Interviewer: The target is the CHRD domain-containing protein from Gemmatimonas sp.

Target sequence: MTHRILAVAALATAVGLAACSENYAVISASAPEKTNFTTTLSGANEVPAVTTSATGWANWVLEDPNTLQYEIYVAGIDSITMAHFHANVAGQNGPVMAWFVPTEASRAPGVGNISVGTSGGILRQNRVSRASLTMVAPFTWDSVITRMRAGSTYLNIHTRRNPGGELRGQVGPGRRE

Starting binder sequence: EYDTDDPEDMFLVNRLVQKRMRERGASEEEILEAHKELLKLYKEKGIKFKDLREIKEFIEKLLQ

Predicted complex (target, then binder):
């Protein structure tokens, strides 16, 4: 974005260490990092695409560096088993990174059988911390947040009919601050 | 302007309600139940707010 800070000098020996490159000369100092995130869920976003009438959305806010508040909303979907972040960009499947459904206390896959009718409802809302978000090694809290900012994680809702996923949405910046 | 039919605006209003409830000593269980009731209200009718002050007024009325 704002890559005009050429006066990064300081102990700039690391410039040569990190990249031997110009990336230190283009670091931005102008905007705080994004803390609000959103996604719209669709079967068309699955890989391969899934035909479904189910819909949904989710929102996250990083209230402070160690606290993430969120809600996941779905409509017209049967027999939800799991909801996770996966690590990859849109159009590519990736490994599970963090769990939202089931909760941390009951992570057994396929235990849930949650259905939400066409009028819709909250699948999950929570306020999680660095200590309480269930993450899959080697992913860490910091890597989860970094991927949300980089557009390299997606939310996936799995069902009994679609064990590989029925609704998927890439996490991107929310419009609110 | 804020509109509870917009998911991001609804999320903001929900968060402000929950924050206010915590400030007043509500338990997480009470907050979850209030959240469910708010969703029903939003579904019955959309609510629009001109600014954050109107949201704040709504919250204080809700929590009386």
């Amino acid at each position: 974005m704002t890559h005009r800070i050429l006066a990064v000098a300081a102990l700039a020996t690391a410039v040569g260490l990190a990249a031997c490159s110009e990336n230190y000369a283009v670091i931005s100092a102008s905007a705080p990092e994004k803390t609000n995130f959103t996604t719209t869920l669709s079967g068309a976003n699955e890989v391969p695409a899934v035909t479904t009438s189910a819909t949904g959305w989710a929102n996250w806010v990083l209230e402070d560096p160690n606290t993430l508040q969120y809600e996941i909303y779905v409509a017209g979907i049967d027999s939800i088993t799991m909801a996770h972040f996966h690590a990859n960009v849109a159009g590519q499947n990736g490994p599970v990174m963090a769990w939202f459904v089931p909760t941390e206390a009951s992570r057994a896959p396929g235990v849930g059988n949650i259905s939400v009718g066409t009028s819709g409802g909250i699948l999950r809302q929570n306020r999680v911390s660095r200590a309480s978000l269930t993450m899959v090694a080697p992913f860490t809290w910091d890597s989860v947040i970094t991927r949300m900012r980089a557009g390299s994680t997606y939310l996936n809702i799995h069902t009994r009919r679609n064990p590989g996923g029925e609704l998927r949405g890439q996490v991107g910046p929310g419009r609110r601050e | 302007e804020y509109d509870t039919d917009d998911p991001e605006d609804m999320f903001l209003v929900n968060r402000l309600v929950q924050k206010r409830m915590r400030e007043r000593g509500a338990s997480e269980e009470e907050i979850l139940e209030a959240h469910k009731e708010l969703l029903k209200l939003y579904k019955e009718k959309g609510i629009k707010f001109k600014d954050l002050r109107e949201i704040k007024e709504f919250i204080e009325k809700l929590l009386q």

Designer: All structures and binding outcomes here are computed predictions, not laboratory measurements.

Interviewer: Does the candidate with Asn14Phe and His35Ala lose predicted affinity?

Designer: Yes, a great deal. In the starting baseline, both residues hydrogen-bond to the target's Glu71, and His35 also rests against its Ile122 and Gln125. Neither new side chain can donate such a bond, which may matter, but the modelled complex is too uncertain to read.

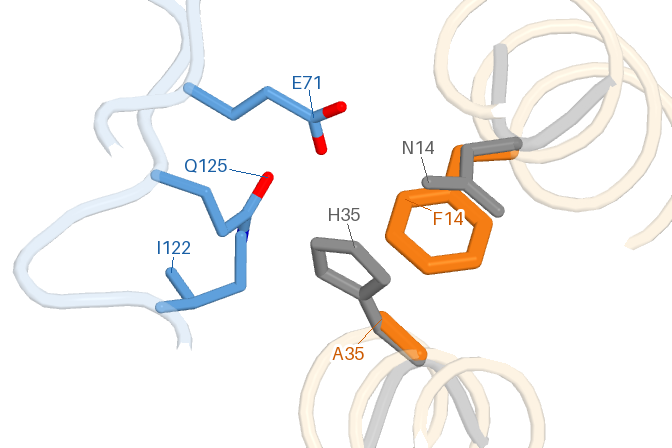
Asn14Phe and His35Ala overlaid on the baseline pose near target Glu71, Ile122 and Gln125, with old side chains gray, new ones orange and target residues blue. Here and below, any dashes link polar atoms that lie close in one sampled model; the text counts only contacts that most of the models share.

Interviewer: Is Arg15Tyr a predicted improvement over the baseline?

Designer: Yes, and it becomes the baseline. Arg15, in the first helix, lies against the target's Val61 and Gln69. Tyrosine keeps both and adds Glu63, so its flat ring probably covers this strand surface better. The pose shifts, bringing binder Arg22 against target Arg127 and drawing binder His35 off target Ile122.

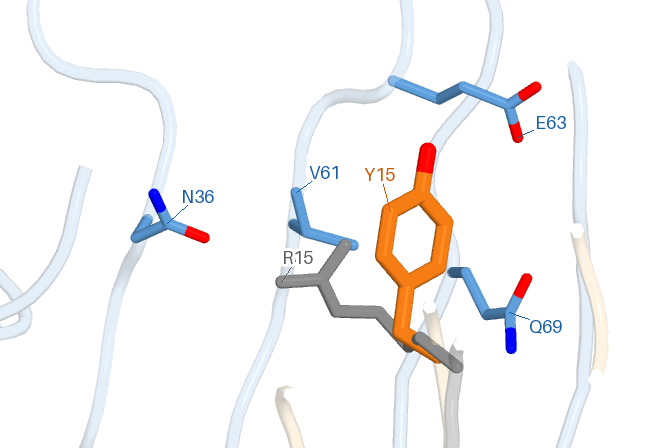
Arg15Tyr with target Val61, Glu63 and Gln69.

Interviewer: Is it correct that Tyr2Gln outperforms the baseline in the predictions?

Designer: No, it falls far short. Tyr2, in the binder's opening loop, leans on the target's Arg176, whereas glutamine finds no lasting partner. Binder Glu1 also loses its backbone hydrogen bond to that arginine. The aromatic ring may hold this loop in place.

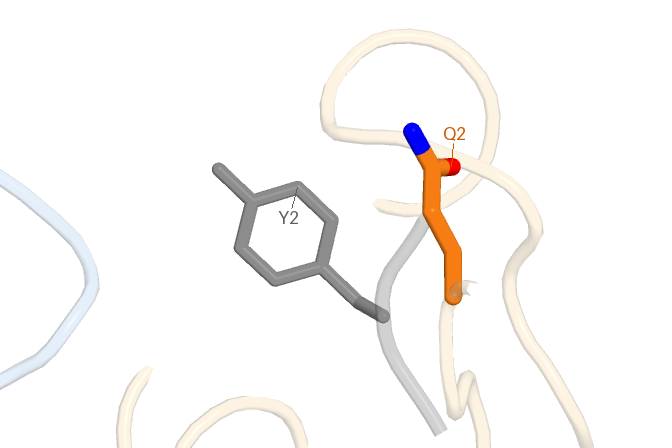
Tyr2Gln, with the old binder overlaid on the new pose.

Interviewer: Which way does predicted affinity move with Met10Val?

Designer: Sharply downward. Met10 reaches from the first helix to the target's Trp57, and valine loses that contact as the pose shifts. It is shorter and branched near the backbone, so it may both lack reach and suit the helix less.

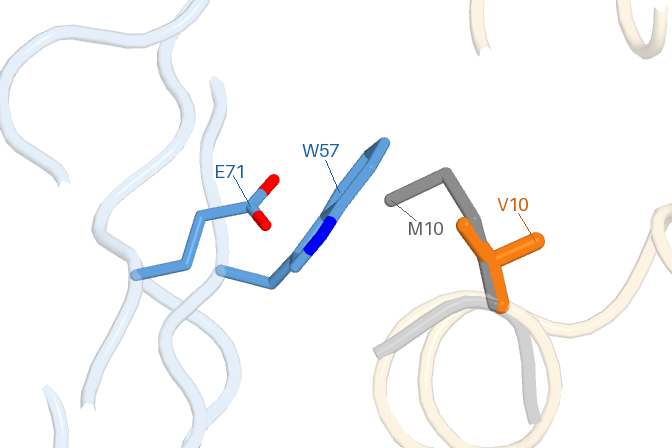
Met10Val with target Trp57 and Glu71.

Interviewer: Do Tyr15Arg and Gln18Met weaken or strengthen the modelled grip?

Designer: They weaken it greatly. Restoring arginine gives up the contact with target Glu63, while Met18 only grazes target Gln69 and Gln125, both of which Gln18 hydrogen-bonds to. The reversal undoes an earlier gain, and the missing bonds may add to the cost.

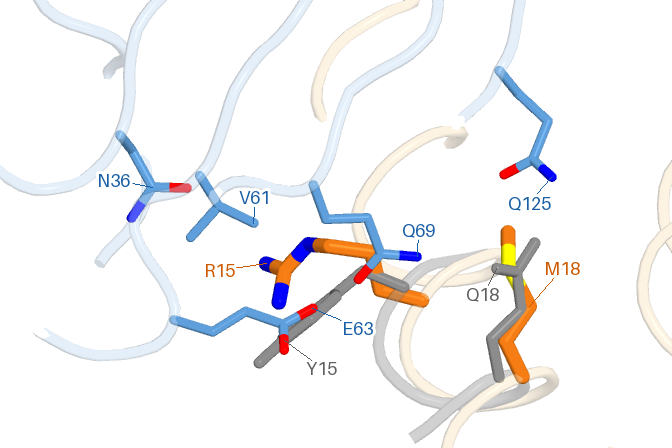
Tyr15Arg and Gln18Met with target Val61, Glu63, Gln69 and Gln125.

Interviewer: Is predicted binding lost with Glu1Arg?

Designer: No, it's preserved, and the baseline stays. Either residue hydrogen-bonds to the target's Arg176 through its backbone, which probably explains why reversing the charge matters so little.

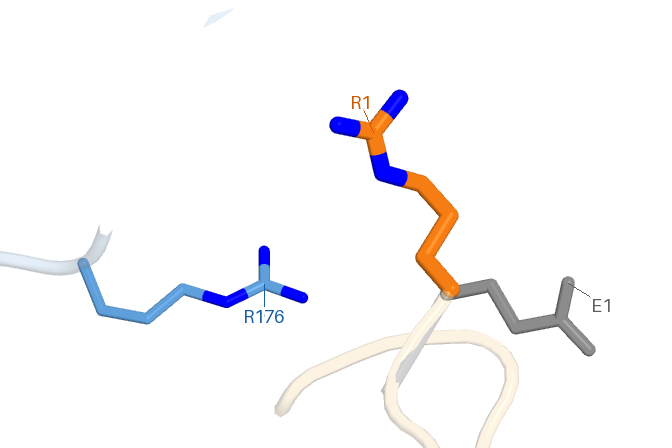
Glu1Arg with target Arg176, the old binder overlaid on the new pose.

Interviewer: Does the candidate with Glu8Leu and Gln18Glu lose predicted affinity?

Designer: Yes, heavily, and no reliable pose emerges. Glu8, in the first helix, touches the target's Thr38 and holds its Arg175 by a salt bridge and a hydrogen bond to the backbone. Leucine can form neither bond, and glutamate lacks Gln18's hydrogen-bond donor. Either mutation could be responsible.

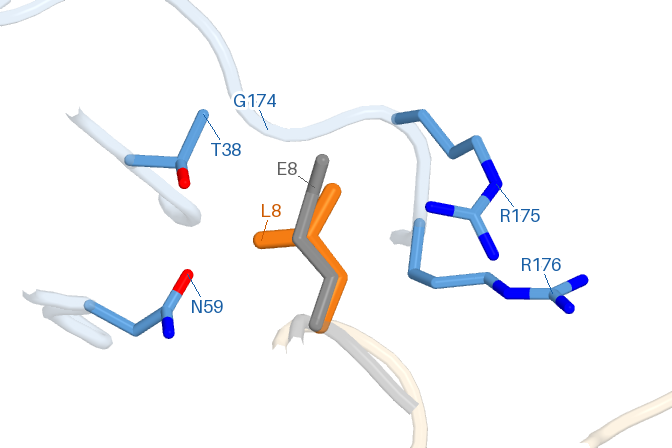
Glu8Leu overlaid on the baseline pose near target Thr38, Arg175 and Arg176.

Interviewer: Is Glu8Phe a predicted improvement?

Designer: No, it's a big step backward. The ring spreads over the target's Asn36, Thr38, Asn59 and Gly174 through Arg176, but both polar links to Arg175 disappear. Broader packing apparently cannot replace them.

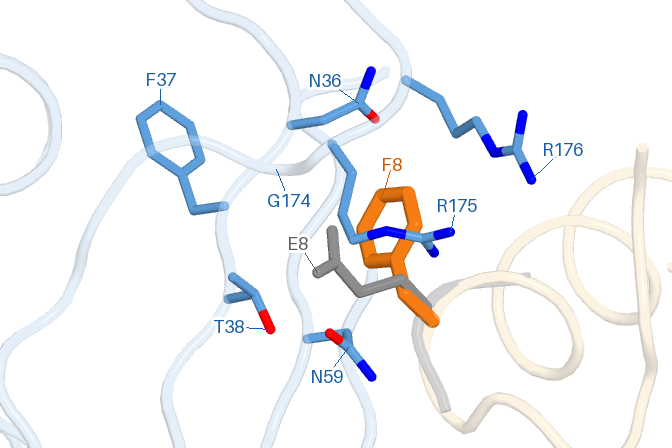
Glu8Phe with target Asn36, Thr38, Asn59 and Arg175.

Interviewer: Would you say Pro7Met with Glu8Tyr outperforms the baseline in the predictions?

Designer: No, it underperforms badly. The binder adopts a different pose, with Met7 keeping proline's contact with target Trp57 and adding Tyr73. Tyr8 lies against target Arg175 without glutamate's bonds. That echoes the phenylalanine result, though methionine's share is unknown.

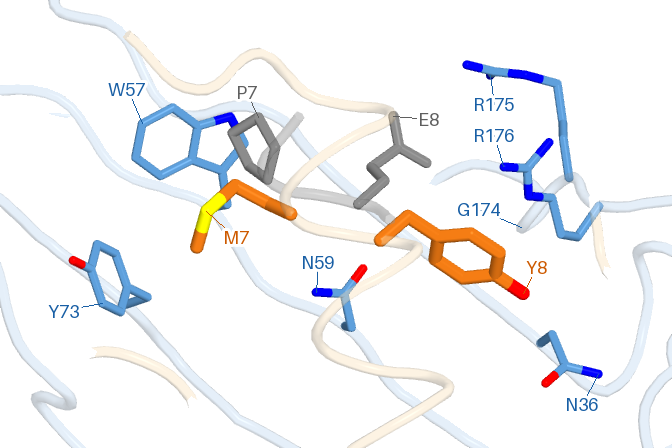
Pro7Met and Glu8Tyr with target Trp57, Tyr73 and Arg175, the old binder overlaid on the new pose.

Interviewer: Which way does predicted affinity move with Leu32Glu and Leu39Ile?

Designer: Upward, and both mutations enter the baseline. They sit in the second helix. Leu32 only brushes the target's Gln125, and glutamate has no settled partner in this pose. Ile39 meets target Ile122 as leucine does. Binder His35 regains contact with Ile122, but it does so in losing candidates too, so the contacts don't explain the gain.

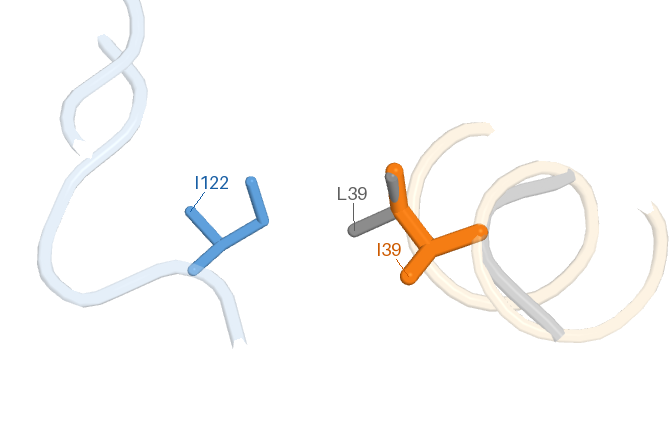
Leu39Ile with target Ile122, the old binder overlaid on the new pose.

Interviewer: Does Arg20Lys weaken or strengthen the modelled grip?

Designer: Neither, so Arg20 stays. This first-helix position keeps its positive charge, and neither side chain engages the target consistently.

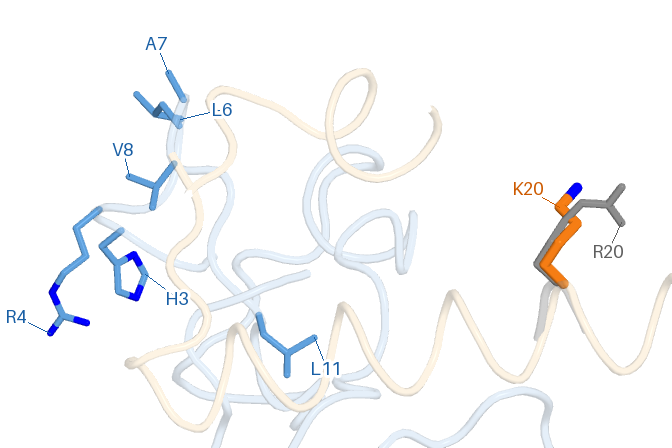
Arg20Lys with target His3, Arg4, Ala7 and Leu11.

Interviewer: Is predicted binding lost with Tyr15Leu and Lys19Gln?

Designer: Yes, it declines steeply. Leu15 keeps target Val61 and Gln69 but misses Glu63, and binder Phe11 and Arg22 lose their contacts with Gln69. Position 19 has no regular partner either way, so I suspect the missing ring, though the mutations aren't separated.

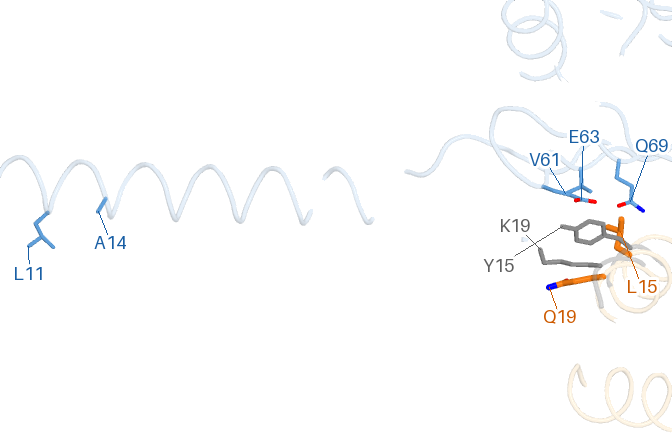
Tyr15Leu and Lys19Gln with target Val61, Glu63 and Gln69.

Interviewer: Does the Glu57Gln candidate lose predicted affinity?

Designer: No, it's about level, and the baseline is unchanged. This third-helix position makes no lasting target contact, charged or neutral.

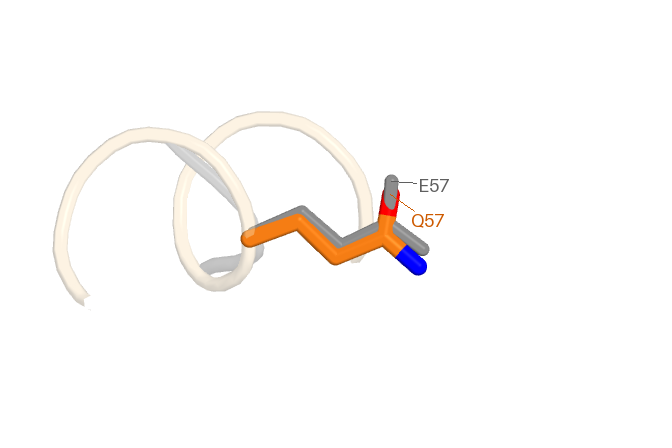
Glu57Gln, with no target residue near enough to draw.

Interviewer: Are Phe11Leu and Gln64His a predicted improvement?

Designer: No, they're far worse, with no dependable pose. Phe11, in the first helix, spans two target strands, at Asn59 through Val61 and Gln69 through Glu71. Gln64, at the binder's tail, has no steady partner. The likelier cause is that leucine cannot cover the ring's footprint.

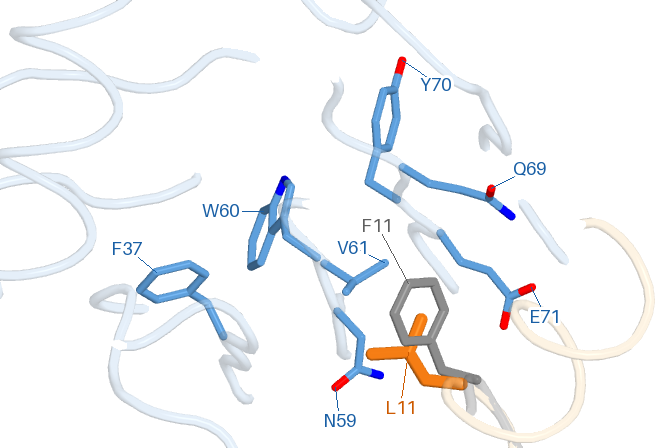
Phe11Leu overlaid on the baseline pose near target Asn59, Trp60, Val61, Gln69, Tyr70 and Glu71.

Interviewer: Is it correct that Glu8Tyr with Glu23Asp outperforms the baseline in the predictions?

Designer: No, it trails by a wide margin. Tyr8 again trades the bonds to target Arg175 for packing, and binder Asn14 loses its hydrogen bond to target Glu71. Position 23 stays out of steady contact, which points toward position 8.

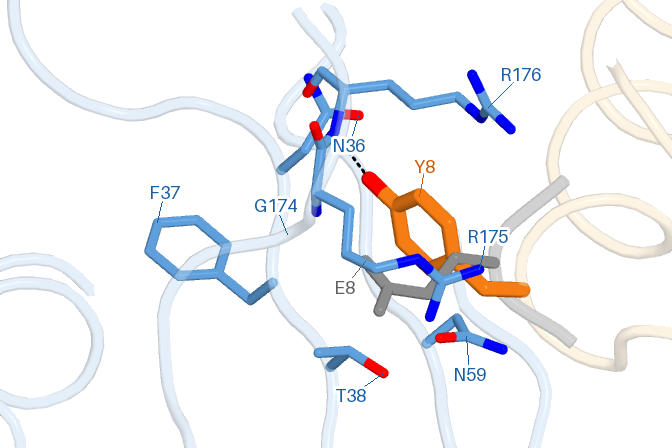
Glu8Tyr with target Thr38, Asn59, Arg175 and Arg176.

Interviewer: Which way does predicted affinity move with Gln18Phe and Lys19Arg?

Designer: Far downward. Phe18 hardly meets target Gln69 and Gln125, losing both hydrogen bonds, and binder Asn14 lets go of target Glu71. Position 19 remains unengaged. This polar patch seems to prefer glutamine's amide, although position 18 never changes alone.

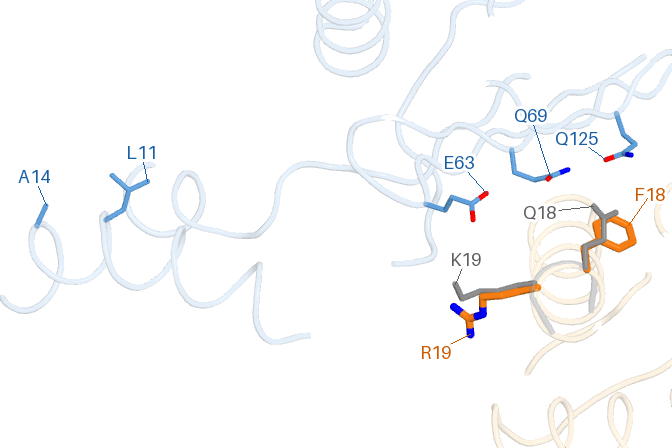
Gln18Phe and Lys19Arg with target Glu63, Gln69 and Gln125.

Interviewer: Do His35Tyr and Tyr42Phe weaken or strengthen the modelled grip?

Designer: They strengthen it, and both carry forward. Tyr35 keeps histidine's hydrogen bond to target Glu71 and its contacts with Ile122 and Gln125, and now packs against Glu71 too. Binder Arg22 gives up a hydrogen bond to target Gln69. Position 42, further along the second helix, has no steady contact either way. A larger ring that still donates a bond is a plausible explanation, but the credit belongs to the pair.

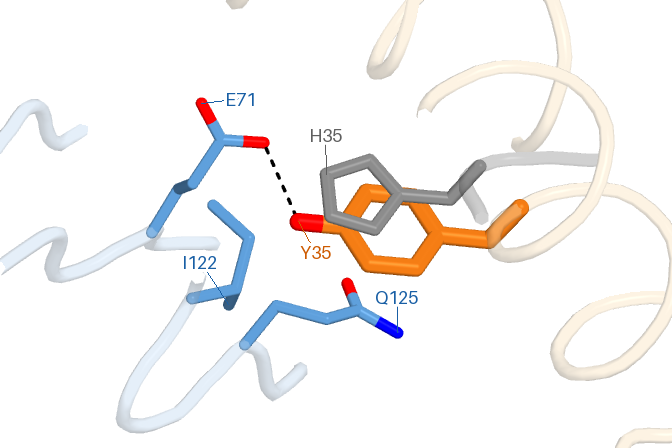
His35Tyr with target Glu71, Ile122 and Gln125.

Interviewer: Is predicted binding lost with Glu8Asp and Val17Ile?

Designer: Yes, substantially. Asp8 keeps the salt bridge to target Arg175 and hydrogen-bonds to Thr38, but loses glutamate's packing and its bond to the Arg175 backbone. As the pose shifts, binder Asn14 and Glu32 lose hydrogen bonds to target Glu71 and Gln125, respectively. Length may matter as well as charge, though Ile17 could contribute despite having no lasting target contact.

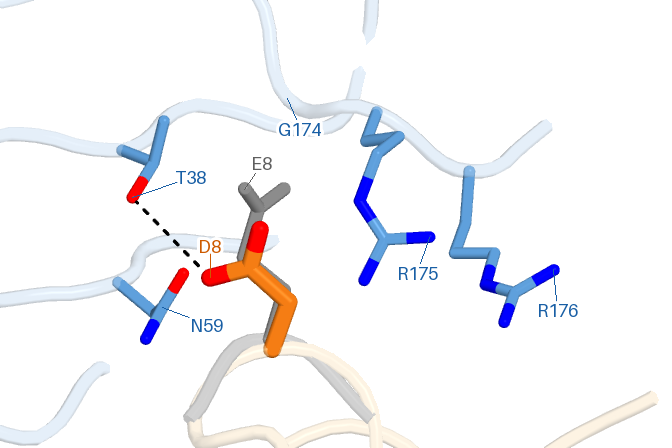
Glu8Asp with target Thr38, Gly174 and Arg175.

Interviewer: Which design comes out best overall?

Designer: The one carrying Arg15Tyr, Leu32Glu, Leu39Ile, His35Tyr and Tyr42Phe. It is predicted to bind far better than the start, with a confidently modelled interface.

Final binder sequence: EYDTDDPEDMFLVNYLVQKRMRERGASEEEIEEAYKELIKLFKEKGIKFKDLREIKEFIEKLLQ

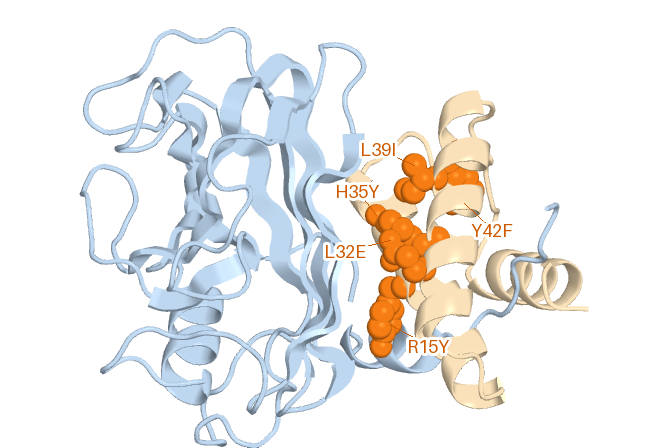
The final complex, with the target pale blue, the binder pale orange and side chains that differ from the start as orange spheres.

Interviewer: What does this target want from a binder?

Designer: The predictions favor aromatic rings across its strands: binder Phe11 over target Asn59 through Val61 and Gln69 through Glu71, Tyr15 reaching target Glu63, and Tyr35 against target Glu71, Ile122 and Gln125. Around them, they favor hydrogen-bonding amides at binder positions 14 and 18, with a hydrophobic residue at 39 facing target Ile122.

The target's Arg175 and Arg176 loop pairs with binder Tyr2 and the acidic Asp6, Glu8 and Asp9, and every candidate replacing Glu8 fares far worse. Binder positions 1, 20 and 57 tolerate the mutations tried. The predictions argue against removing the rings at 2, 11 or 15, swapping Met10 for valine, or trading polar bonds at 8, 14 and 18 for hydrophobic bulk, though the evidence at 11, 14 and 18 comes only from paired mutations.